# Minibinder variants against an EAL domain-containing protein

The target was an EAL domain-containing protein from Hyphomicrobiales.

Target sequence: MPLPTPLYDGEGKLTGAVSLMVDVSSGPQAGFDAVSSAHHLAEDLAVAIAQKQLHLHYQPVFSAAGNLTGFEALARWVHPERGVIPPSEFIPAAEESGLILPLARELLCQACTEAASWAKPLRIAVNVSPLQFRHGDLPGLIDEVLAETGLEPDRLELEITEGVMITDFDRTMLVLHRIKALGVRIALDDFGTGYSSLSYLHMFPLSTLKIDRSFVANLGVASEAAAITRAVIALGHALDIEVVAEGVETREQLDFLIDEGCNYMQGYMLGRPLPPEQYAELTGRKG

Starting binder: SIGSLKAFYAPIYGRAEAAGGDVEANLKAMIARMERRNIRNILEGLEMLARRLAKTKDEDPEDRRIYYNTRLMIEVMREELAR

A model of the two together, with the target as the first chain:
């Protein structure tokens, strides 16, 4: 059984995680291995960043005509003992520990490097944590990565949630303006999932609205989901904003979205998130 | 959800407000340029929003404001479809 290893680089802010292990170590031993695994996950993450255990899988995005237009980069942690750890488990730990900032830098570099290697000028979409808007210099990081990789700025799309747009409005708008000035596209993810104030949306033209998979899953089940989906697609067209539907799993869903004029679709039916080499024939990547 | 439905109000109404001057006139100009299918589909969403807000508008000043702004958009869209 391996002993816990202290985190080495950039870890000064992780003393809280070590404190939690010390406090918890006084509990029962047999039932504690699952709880110990959660604590080790946070500590392992700092090592994982340093040792290149964090990778991206790429999910294709297709136009209504069936043409490949780009990929969404989705974080995967390939842990040497636990296998692939989904982002739902490790992203919250990264945010709580502050490791999300160095992690996001590494993943942005990987995504832009990969996209720059493609023979086709496809787009790459990268998810952004709210903490990147509150801390650090996100526009400066993006500019730096684009310069290092040579990726054309309009091939990069940043996916943000409504929550990011609401938290600290003035700072968020400043950051978004600087990103737009670089020529980078911005997509609003999880559109329609419950946050109320998008009044500033008219002030900043988004490139893309993404219809959450929960609405797509309910097509053919609930008439309200169909009406909302039609309205979002119509809104996008009326405002010259492109619409992406995610979570397409059936032909019936696909046909509905095409018939209503949705611009782009992604989902398991169209392609799963996979390592980039598994899409090499589609991208023309140099490997 | 009500947040999902509010997604239709803010982009359209906000753009009409930002143009300055008479909001109703700006809405009419915006909506007149839309394809009729898009007007019908957006109107369906706005009608759902108005029905939901009608239940809370007497209790919440922000919902009241959004309700009446939504009703204005509904009126303009219905008028355009009737032409």
């Amino acid at each position: 059984m391996p002993l816990p290893t202290p985190l080495y680089d950039g870890e000064g802010k992780l003393t809280g995680a070590v404190s939690l292990m010390v406090d918890v170590s006084s509990g029962p031993q047999a039932g504690f291995d699952a709880v110990s695994s959660a604590h080790h996950l946070a500590e392992d993450l700092a090592v994982a960043i340093a040792q290149k255990q964090l990778h991206l899988h790429y999910q294709p995005v297709f136009s209504a005509a069936g043409n490949l237009t780009g990929f969404e980069a989705l974080a995967r942690w390939v842990h040497p003992e636990r296998g692939v750890i989904p982002p739902s488990e490790f992203i919250p730990a990264a945010e709580e520990s502050g490791l999300i900032l160095p992690l996001a830098r590494e993943l942005l570099c990987q995504a832009c490097t990969e996209a720059a290697s493609w023979a086709k000028p496809l787009r790459i979409a990268v998810n952004v944590s709210p903490l990147q808007f509150r801390h650090g210099d996100l526009p400066g990081l993006i500019d730096e990565v684009l310069a290092e990789t040579g990726l054309e700025p309009d091939r990069l799309e940043l996916e943000i949630t409504e929550g990011v747009m609401i938290t600290d409005f003035d700072r968020t708008m400043l950051v978004l303006h600087r990103i737009k000035a670089l020529g980078v596209r911005i997509a609003l993810d999880d559109f329609g999932t419950g946050y109320s104030s998008l009044s500033y949306l008219h002030m900043f033209p988004l490139s893309t609205l993404k219809i959450d998979r929960s609405f797509v899953a309910n097509l053919g089940v609930a008439s309200e989901a169909a009406a909302i989906t039609r309205a979002v697609i119509a809104l996008g067209h009326a405002l010259d904003i492109e619409v992406v539907a995610e979570g397409v799993e059936t032909r019936e869903q696909l046909d509905f979205l095409i018939d209503e004029g949705c611009n782009y679709m992604q989902g398991y039916m169209l392609g799963r998130p996979l390592p980039p080499e598994q899409y090499a024939e589609l991208t023309g990547r140099k490997g | 959800s009500i947040g999902s439905l509010k997604a239709f109000y803010a982009p359209i109404y906000g753009r009409a407000e930002a143009a300055g001057g008479d909001v109703e006139a700006n809405l009419k100009a915006m909506i007149a340029r839309m394809e009729r299918r898009n007007i019908r589909n957006i109107l369906e969403g706005l009608e759902m929003l108005a029905r939901r807000l009608a239940k809370t508008k007497d209790e919440d000043p922000e919902d009241r404001r959004i309700y009446y702004n939504t009703r204005l958009m509904i009126e303009v869209m219905r008028e355009e479809l009737a032409r």

All structures and effects on binding described here were calculated, and none was measured.

## R37H

Binder Arg37, in helix 3, formed a salt bridge with target Glu260 and a hydrogen bond to the Asp259 backbone. Histidine was computed to be strongly unfavorable, leaving the starting design as the incumbent. The mutant could not be placed reliably on the target. A shorter, mostly uncharged side chain probably could not replace arginine at this acidic patch.

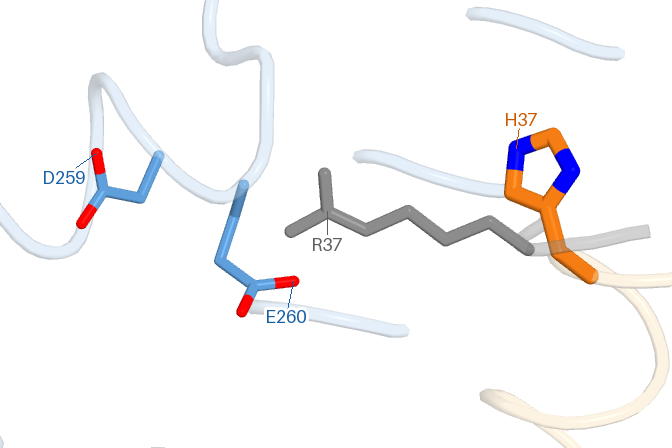
R37H beside target Asp259 and Glu260, with the old side chain gray, the new one orange and target residues blue. Only one of the repeated predictions is pictured each time, with dashes for its possible hydrogen bonds; the text goes by what most predictions agree on, which may be fewer bonds.

## P11M

Binder Pro11, in helix 1, rested against target Leu201 and Leu235. The substitution was computed to be highly favorable, and this mutant became the incumbent. Met11 kept both contacts and also reached target Phe191 and Leu239. Its flexible, nonpolar chain likely filled a hydrophobic pocket, and removing proline may also have steadied the helix.

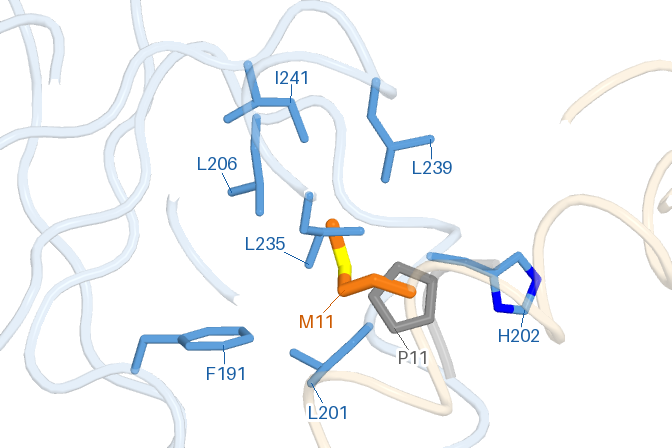
P11M among target Phe191, Leu201, Leu235 and Leu239.

## A10F/I12F

Binder Ala10 grazed target Leu198, Leu201 and His202, while binder Ile12 lay against target Leu235. Two phenylalanines were computed to be neutral and were not kept. Phe10 met target Leu198 and Ser199, and Phe12 stayed on Leu235. Binder Asn38 gained target His237 while binder Ile42 lost Leu235, so gains and losses may have cancelled.

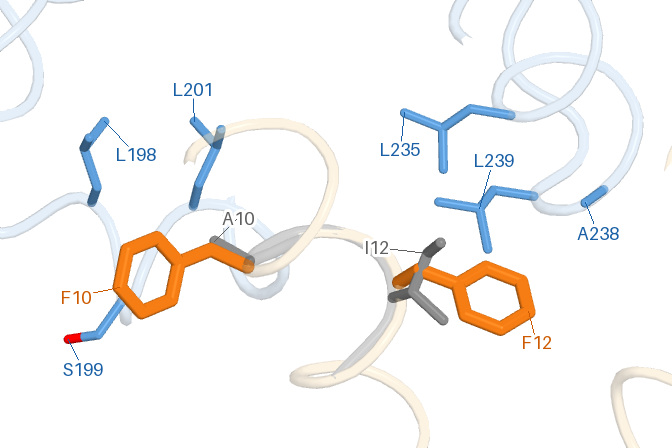
A10F/I12F near target Leu198, Ser199 and Leu235.

## G3A

Binder Gly3 made only glancing contact with target Gly192. Alanine made no appreciable computed difference, and the incumbent stood. Ala3 merely brushed target Gly192 and Gly194, probably burying too little surface to matter.

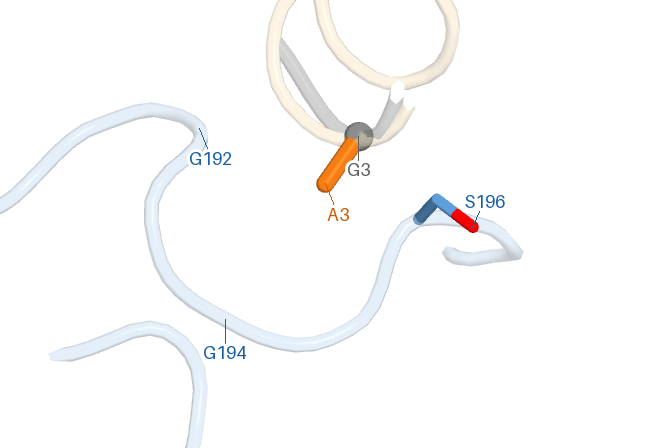
G3A near target Gly192, Gly194 and Ser196.

## M11Y

The incumbent's Met11 sat among target Phe191, Leu201, Leu235 and Leu239. Tyrosine was computed to be very unfavorable and was dropped. It reached target His202 and Leu206 but lost Phe191, and the hydrogen bond between the backbones of binder Ser4 and target Gly192 disappeared. The rigid, polar-tipped ring may have fitted poorly enough to shift helix 1.

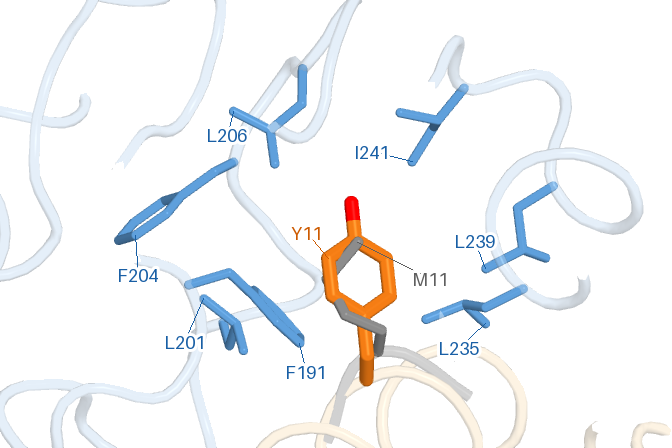
M11Y among target Phe191, Leu201, Leu206, Leu235 and Leu239.

## M11N/E44Q

Binder Met11 occupied the hydrophobic pocket, and binder Glu44, in helix 3, touched target Ala227 and formed a salt bridge with Arg230. Computed to be strongly unfavorable, the pair was discarded. Asn11 missed target Phe191, Gln44 exchanged the salt bridge for a hydrogen bond, and binder Ile42 left target Leu235. Burying a polar amide and removing a charge pair could each have contributed.

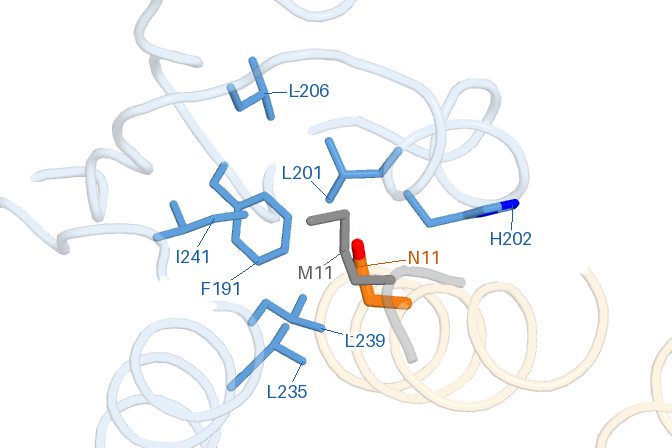
M11N among target Phe191, Leu201, Leu235 and Leu239.

## G14L

The backbone of binder Gly14, in helix 1, hydrogen-bonded to target His202. Leucine was computed to be about equivalent, so glycine stayed. Leu14 lay against target Ser199 and His202 without that bond, and binder Phe8 gained target Val232. The extra packing may simply have offset the lost polar interaction.

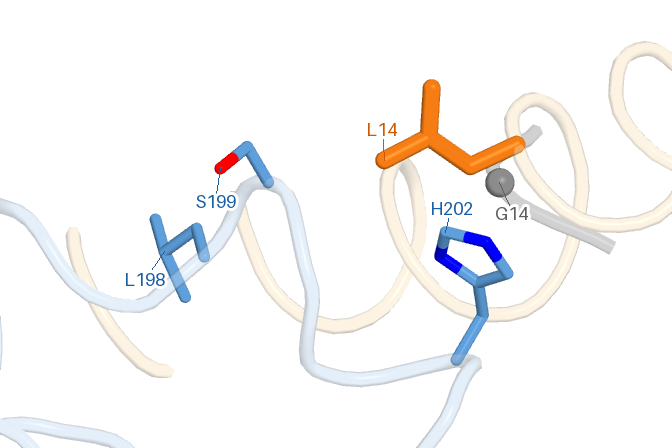
G14L beside target Leu198, Ser199 and His202.

## N38D/N69K

Binder Asn38, in helix 3, touched target Ala234, whereas binder Asn69, in helix 4, had no lasting target contact. The computed effect was neutral, and neither substitution was retained. Asp38 added a hydrogen bond to target His237, and Lys69 still had no partner. Contacts lost by binder Ser4 and Ile42 possibly balanced the new bond.

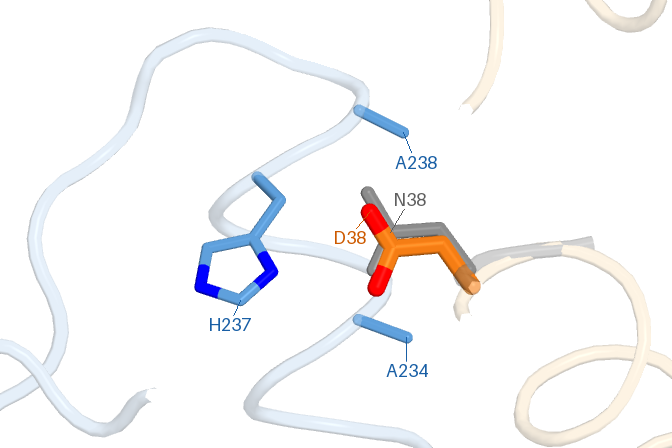
N38D beside target Ala234, His237 and Ala238.

## A10M

Binder Ala10 only skimmed target Leu198, Leu201 and His202. The methionine mutant was computed to be level with the incumbent and did not replace it. Met10 leaned on target Ser199, and binder Leu5 picked up target Ile228. As with phenylalanine, extra bulk at this apparent rim position seemed to offer little.

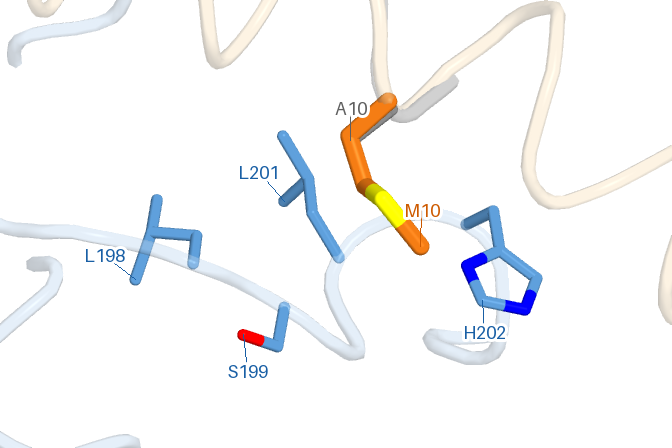
A10M near target Leu198, Ser199, Leu201 and His202.

## M11G/I42M

Binder Met11 filled the pocket beside target Phe191, while binder Ile42, in helix 3, contacted target Ala234 and Leu235. Together the substitutions were computed to be unfavorable by a wide margin, and the incumbent held. Gly11 hardly reached the pocket, and Met42 traded Leu235 for target Ala238. Binder Arg37 lost its salt bridge and binder Ser4 lost contacts, although binder Asn41 gained a hydrogen bond to target Glu260. An emptied pocket was a plausible cause, but neither substitution was tested alone.

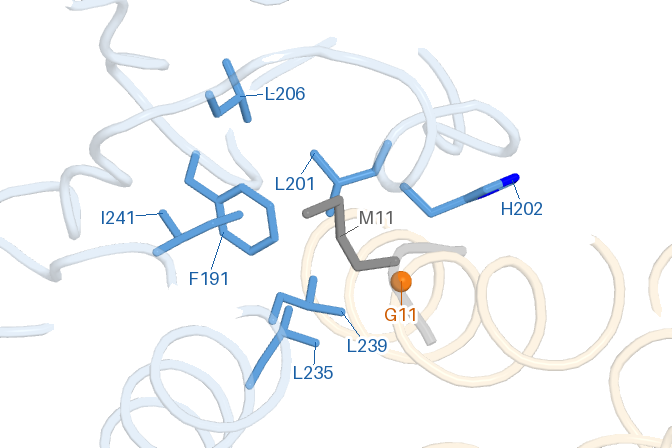
M11G among target Phe191, Leu201, His202, Leu235 and Leu239.

## S4V/I12L

Early in helix 1, binder Ser4 hydrogen-bonded to the backbone of target Gly192 and touched Phe215; binder Ile12 contacted target Leu235. This mutant was computed to be favorable and became the incumbent, with P11M retained.

Val4 gave up serine's side-chain hydrogen bond, kept the backbone one and added target Phe191 and Ile228. Leu12 remained on Leu235. Elsewhere, binder Leu5 gained Ile228 and binder Gly14 lost its bond to target His202. A larger, branched residue at position 4 may have fitted this nonpolar patch better, though its effect could not be separated from that of Leu12.

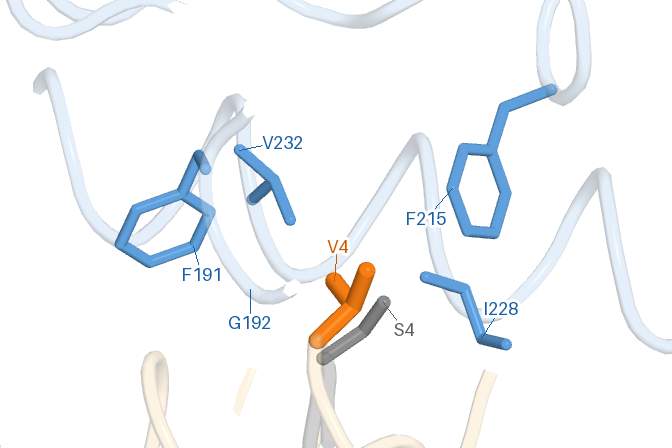
S4V among target Phe191, Gly192, Phe215 and Ile228.

## M11L

Binder Met11 still contacted target Phe191, Leu201, Leu235 and Leu239. Leucine was computed to be neither favorable nor unfavorable, so methionine remained. Leu11 kept the first three partners and swapped Leu239 for target Leu209, suggesting that the pocket accepted either aliphatic shape.

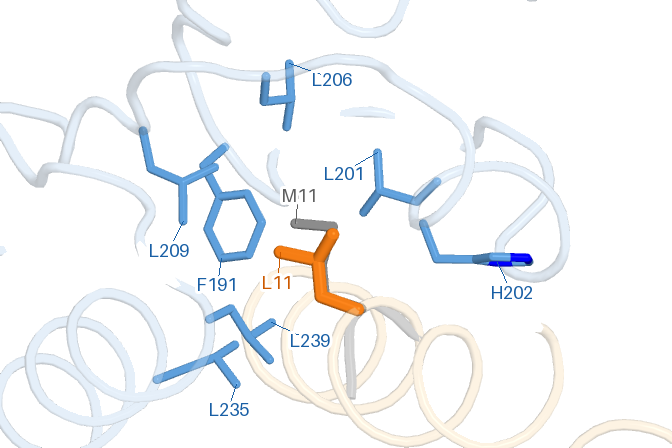
M11L among target Phe191, Leu201, Leu209, Leu235 and Leu239.

## V4I

Binder Val4 nestled against target Phe191, Gly192, Phe215 and Ile228. Isoleucine left the computed result essentially unchanged and was not adopted. It preserved those contacts and the backbone hydrogen bond and added target Val232, while binder Arg37 lost its packing against target Glu260. Valine was apparently already large enough.

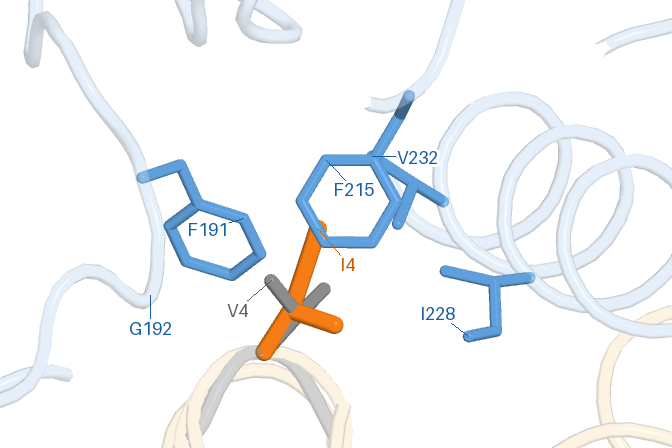
V4I among target Phe191, Phe215, Ile228 and Val232.

## G3T/V4T

Binder Gly3 brushed target Gly192, and binder Val4 covered the patch around target Phe191 and Phe215. The two threonines were computed to be neutral, leaving the incumbent in place. Thr3 remained marginal. Thr4 lost Phe191 but kept valine's other contacts, including the backbone hydrogen bond. Because threonine resembles valine in outline, shape may have mattered more here than strict hydrophobicity.

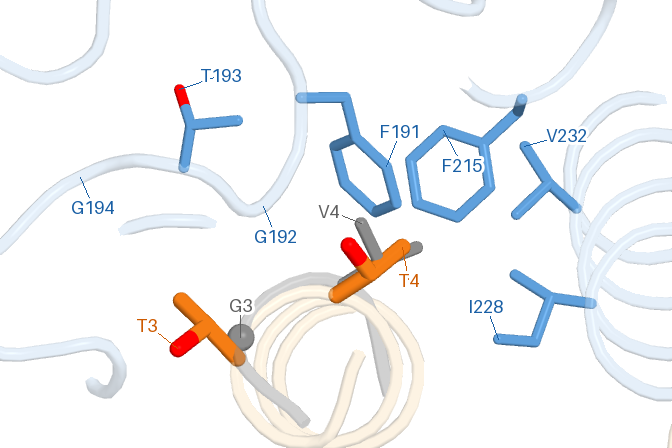
G3T/V4T near target Phe191, Gly192, Gly194, Phe215 and Ile228.

## A18E/G45K

Binder Ala18, in helix 1, lightly touched target His202, and binder Gly45, in helix 3, just reached target Ala231. The combination was computed to be highly unfavorable and was set aside. Glu18 hydrogen-bonded to His202, and Lys45 pressed against target Ala227 and Ile228. Binder Phe8 and Arg15 also gained contacts, but binder Val4 lost target Phe191 and Phe215, and binder Leu5 lost Ile228. Lysine may have wedged the surfaces apart, although a cost from Glu18 could not be excluded.

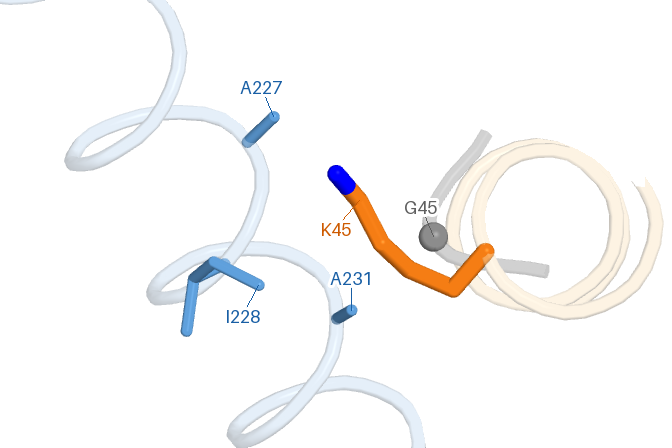
G45K facing target Ala227, Ile228 and Ala231.

## G3A/V4I

Binder Gly3 skirted target Gly192, while binder Val4 contacted that residue and target Phe191, Phe215 and Ile228. In combination the substitutions were computed to be neutral, and neither was carried forward. Ala3 again made only faint contacts and Ile4 again reached target Val232, with no sign that they reinforced each other.

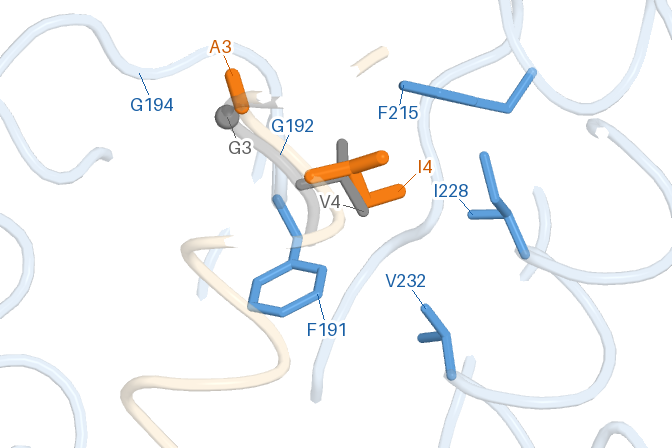
G3A/V4I near target Gly192, Gly194, Phe215 and Val232.

## A18G/R52A

Binder Ala18 grazed target His202, and binder Arg52, in helix 3, formed a salt bridge with target Glu224. The mutant was computed to be on a par with the incumbent, which was retained. Gly18 still grazed His202, Ala52 had no stable partner, and binder Met11 gained target Leu209. The salt bridge seemed dispensable in this pairing, perhaps because exposure to water weakened it.

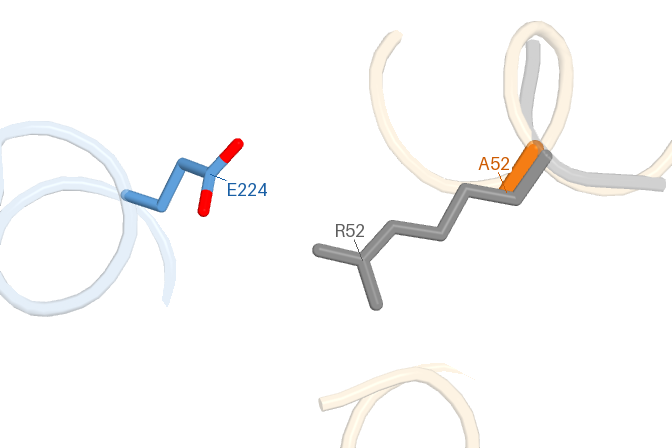
R52A beside target Glu224.

## S4V/P11M/I12L

The last incumbent was the best design overall, and its three substitutions together were computed to be strongly favorable relative to the start. Its interface was predicted with confidence.

Final binder: SIGVLKAFYAMLYGRAEAAGGDVEANLKAMIARMERRNIRNILEGLEMLARRLAKTKDEDPEDRRIYYNTRLMIEVMREELAR

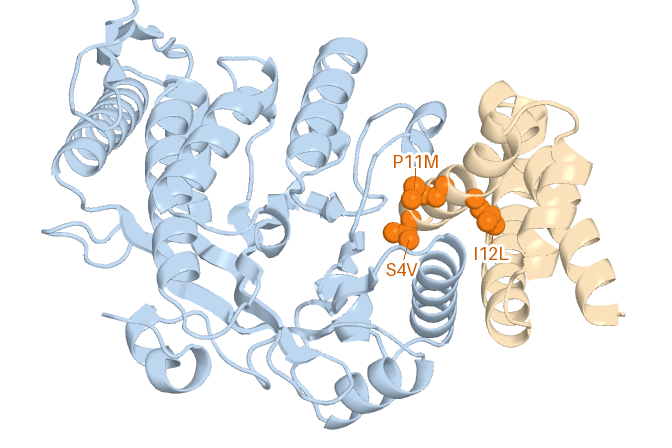
The final complex, with the target pale blue, the binder pale orange and the side chains of S4V/P11M/I12L as orange spheres.

## What the predictions favored

The clearest preference was for methionine or leucine at binder position 11, in the pocket lined by target Phe191, Leu201, Leu235 and Leu239. Proline and tyrosine fared far worse, as did double mutants carrying asparagine or glycine.

At binder position 4, the predictions favored a beta-branched residue (valine, isoleucine or threonine) against target Phe215 and Ile228, with a backbone hydrogen bond to Gly192. All three were assessed only alongside binder Leu12, which shared target Leu235 with binder Phe8.

On helix 3, the predictions favored keeping binder Arg37 against target Asp259 and Glu260. Binder Glu44, paired with target Arg230, and the small binder Gly45 also looked worth preserving, though each was changed only in a double mutant. Binder positions 3, 10, 14, 38, 52 and 69 tolerated the substitutions tried.

The changes to avoid were those that appeared to empty or crowd the pocket, make it polar, remove the Arg37 charge pair or push helix 1 away. Extra contacts around the rim did not by themselves improve predicted binding.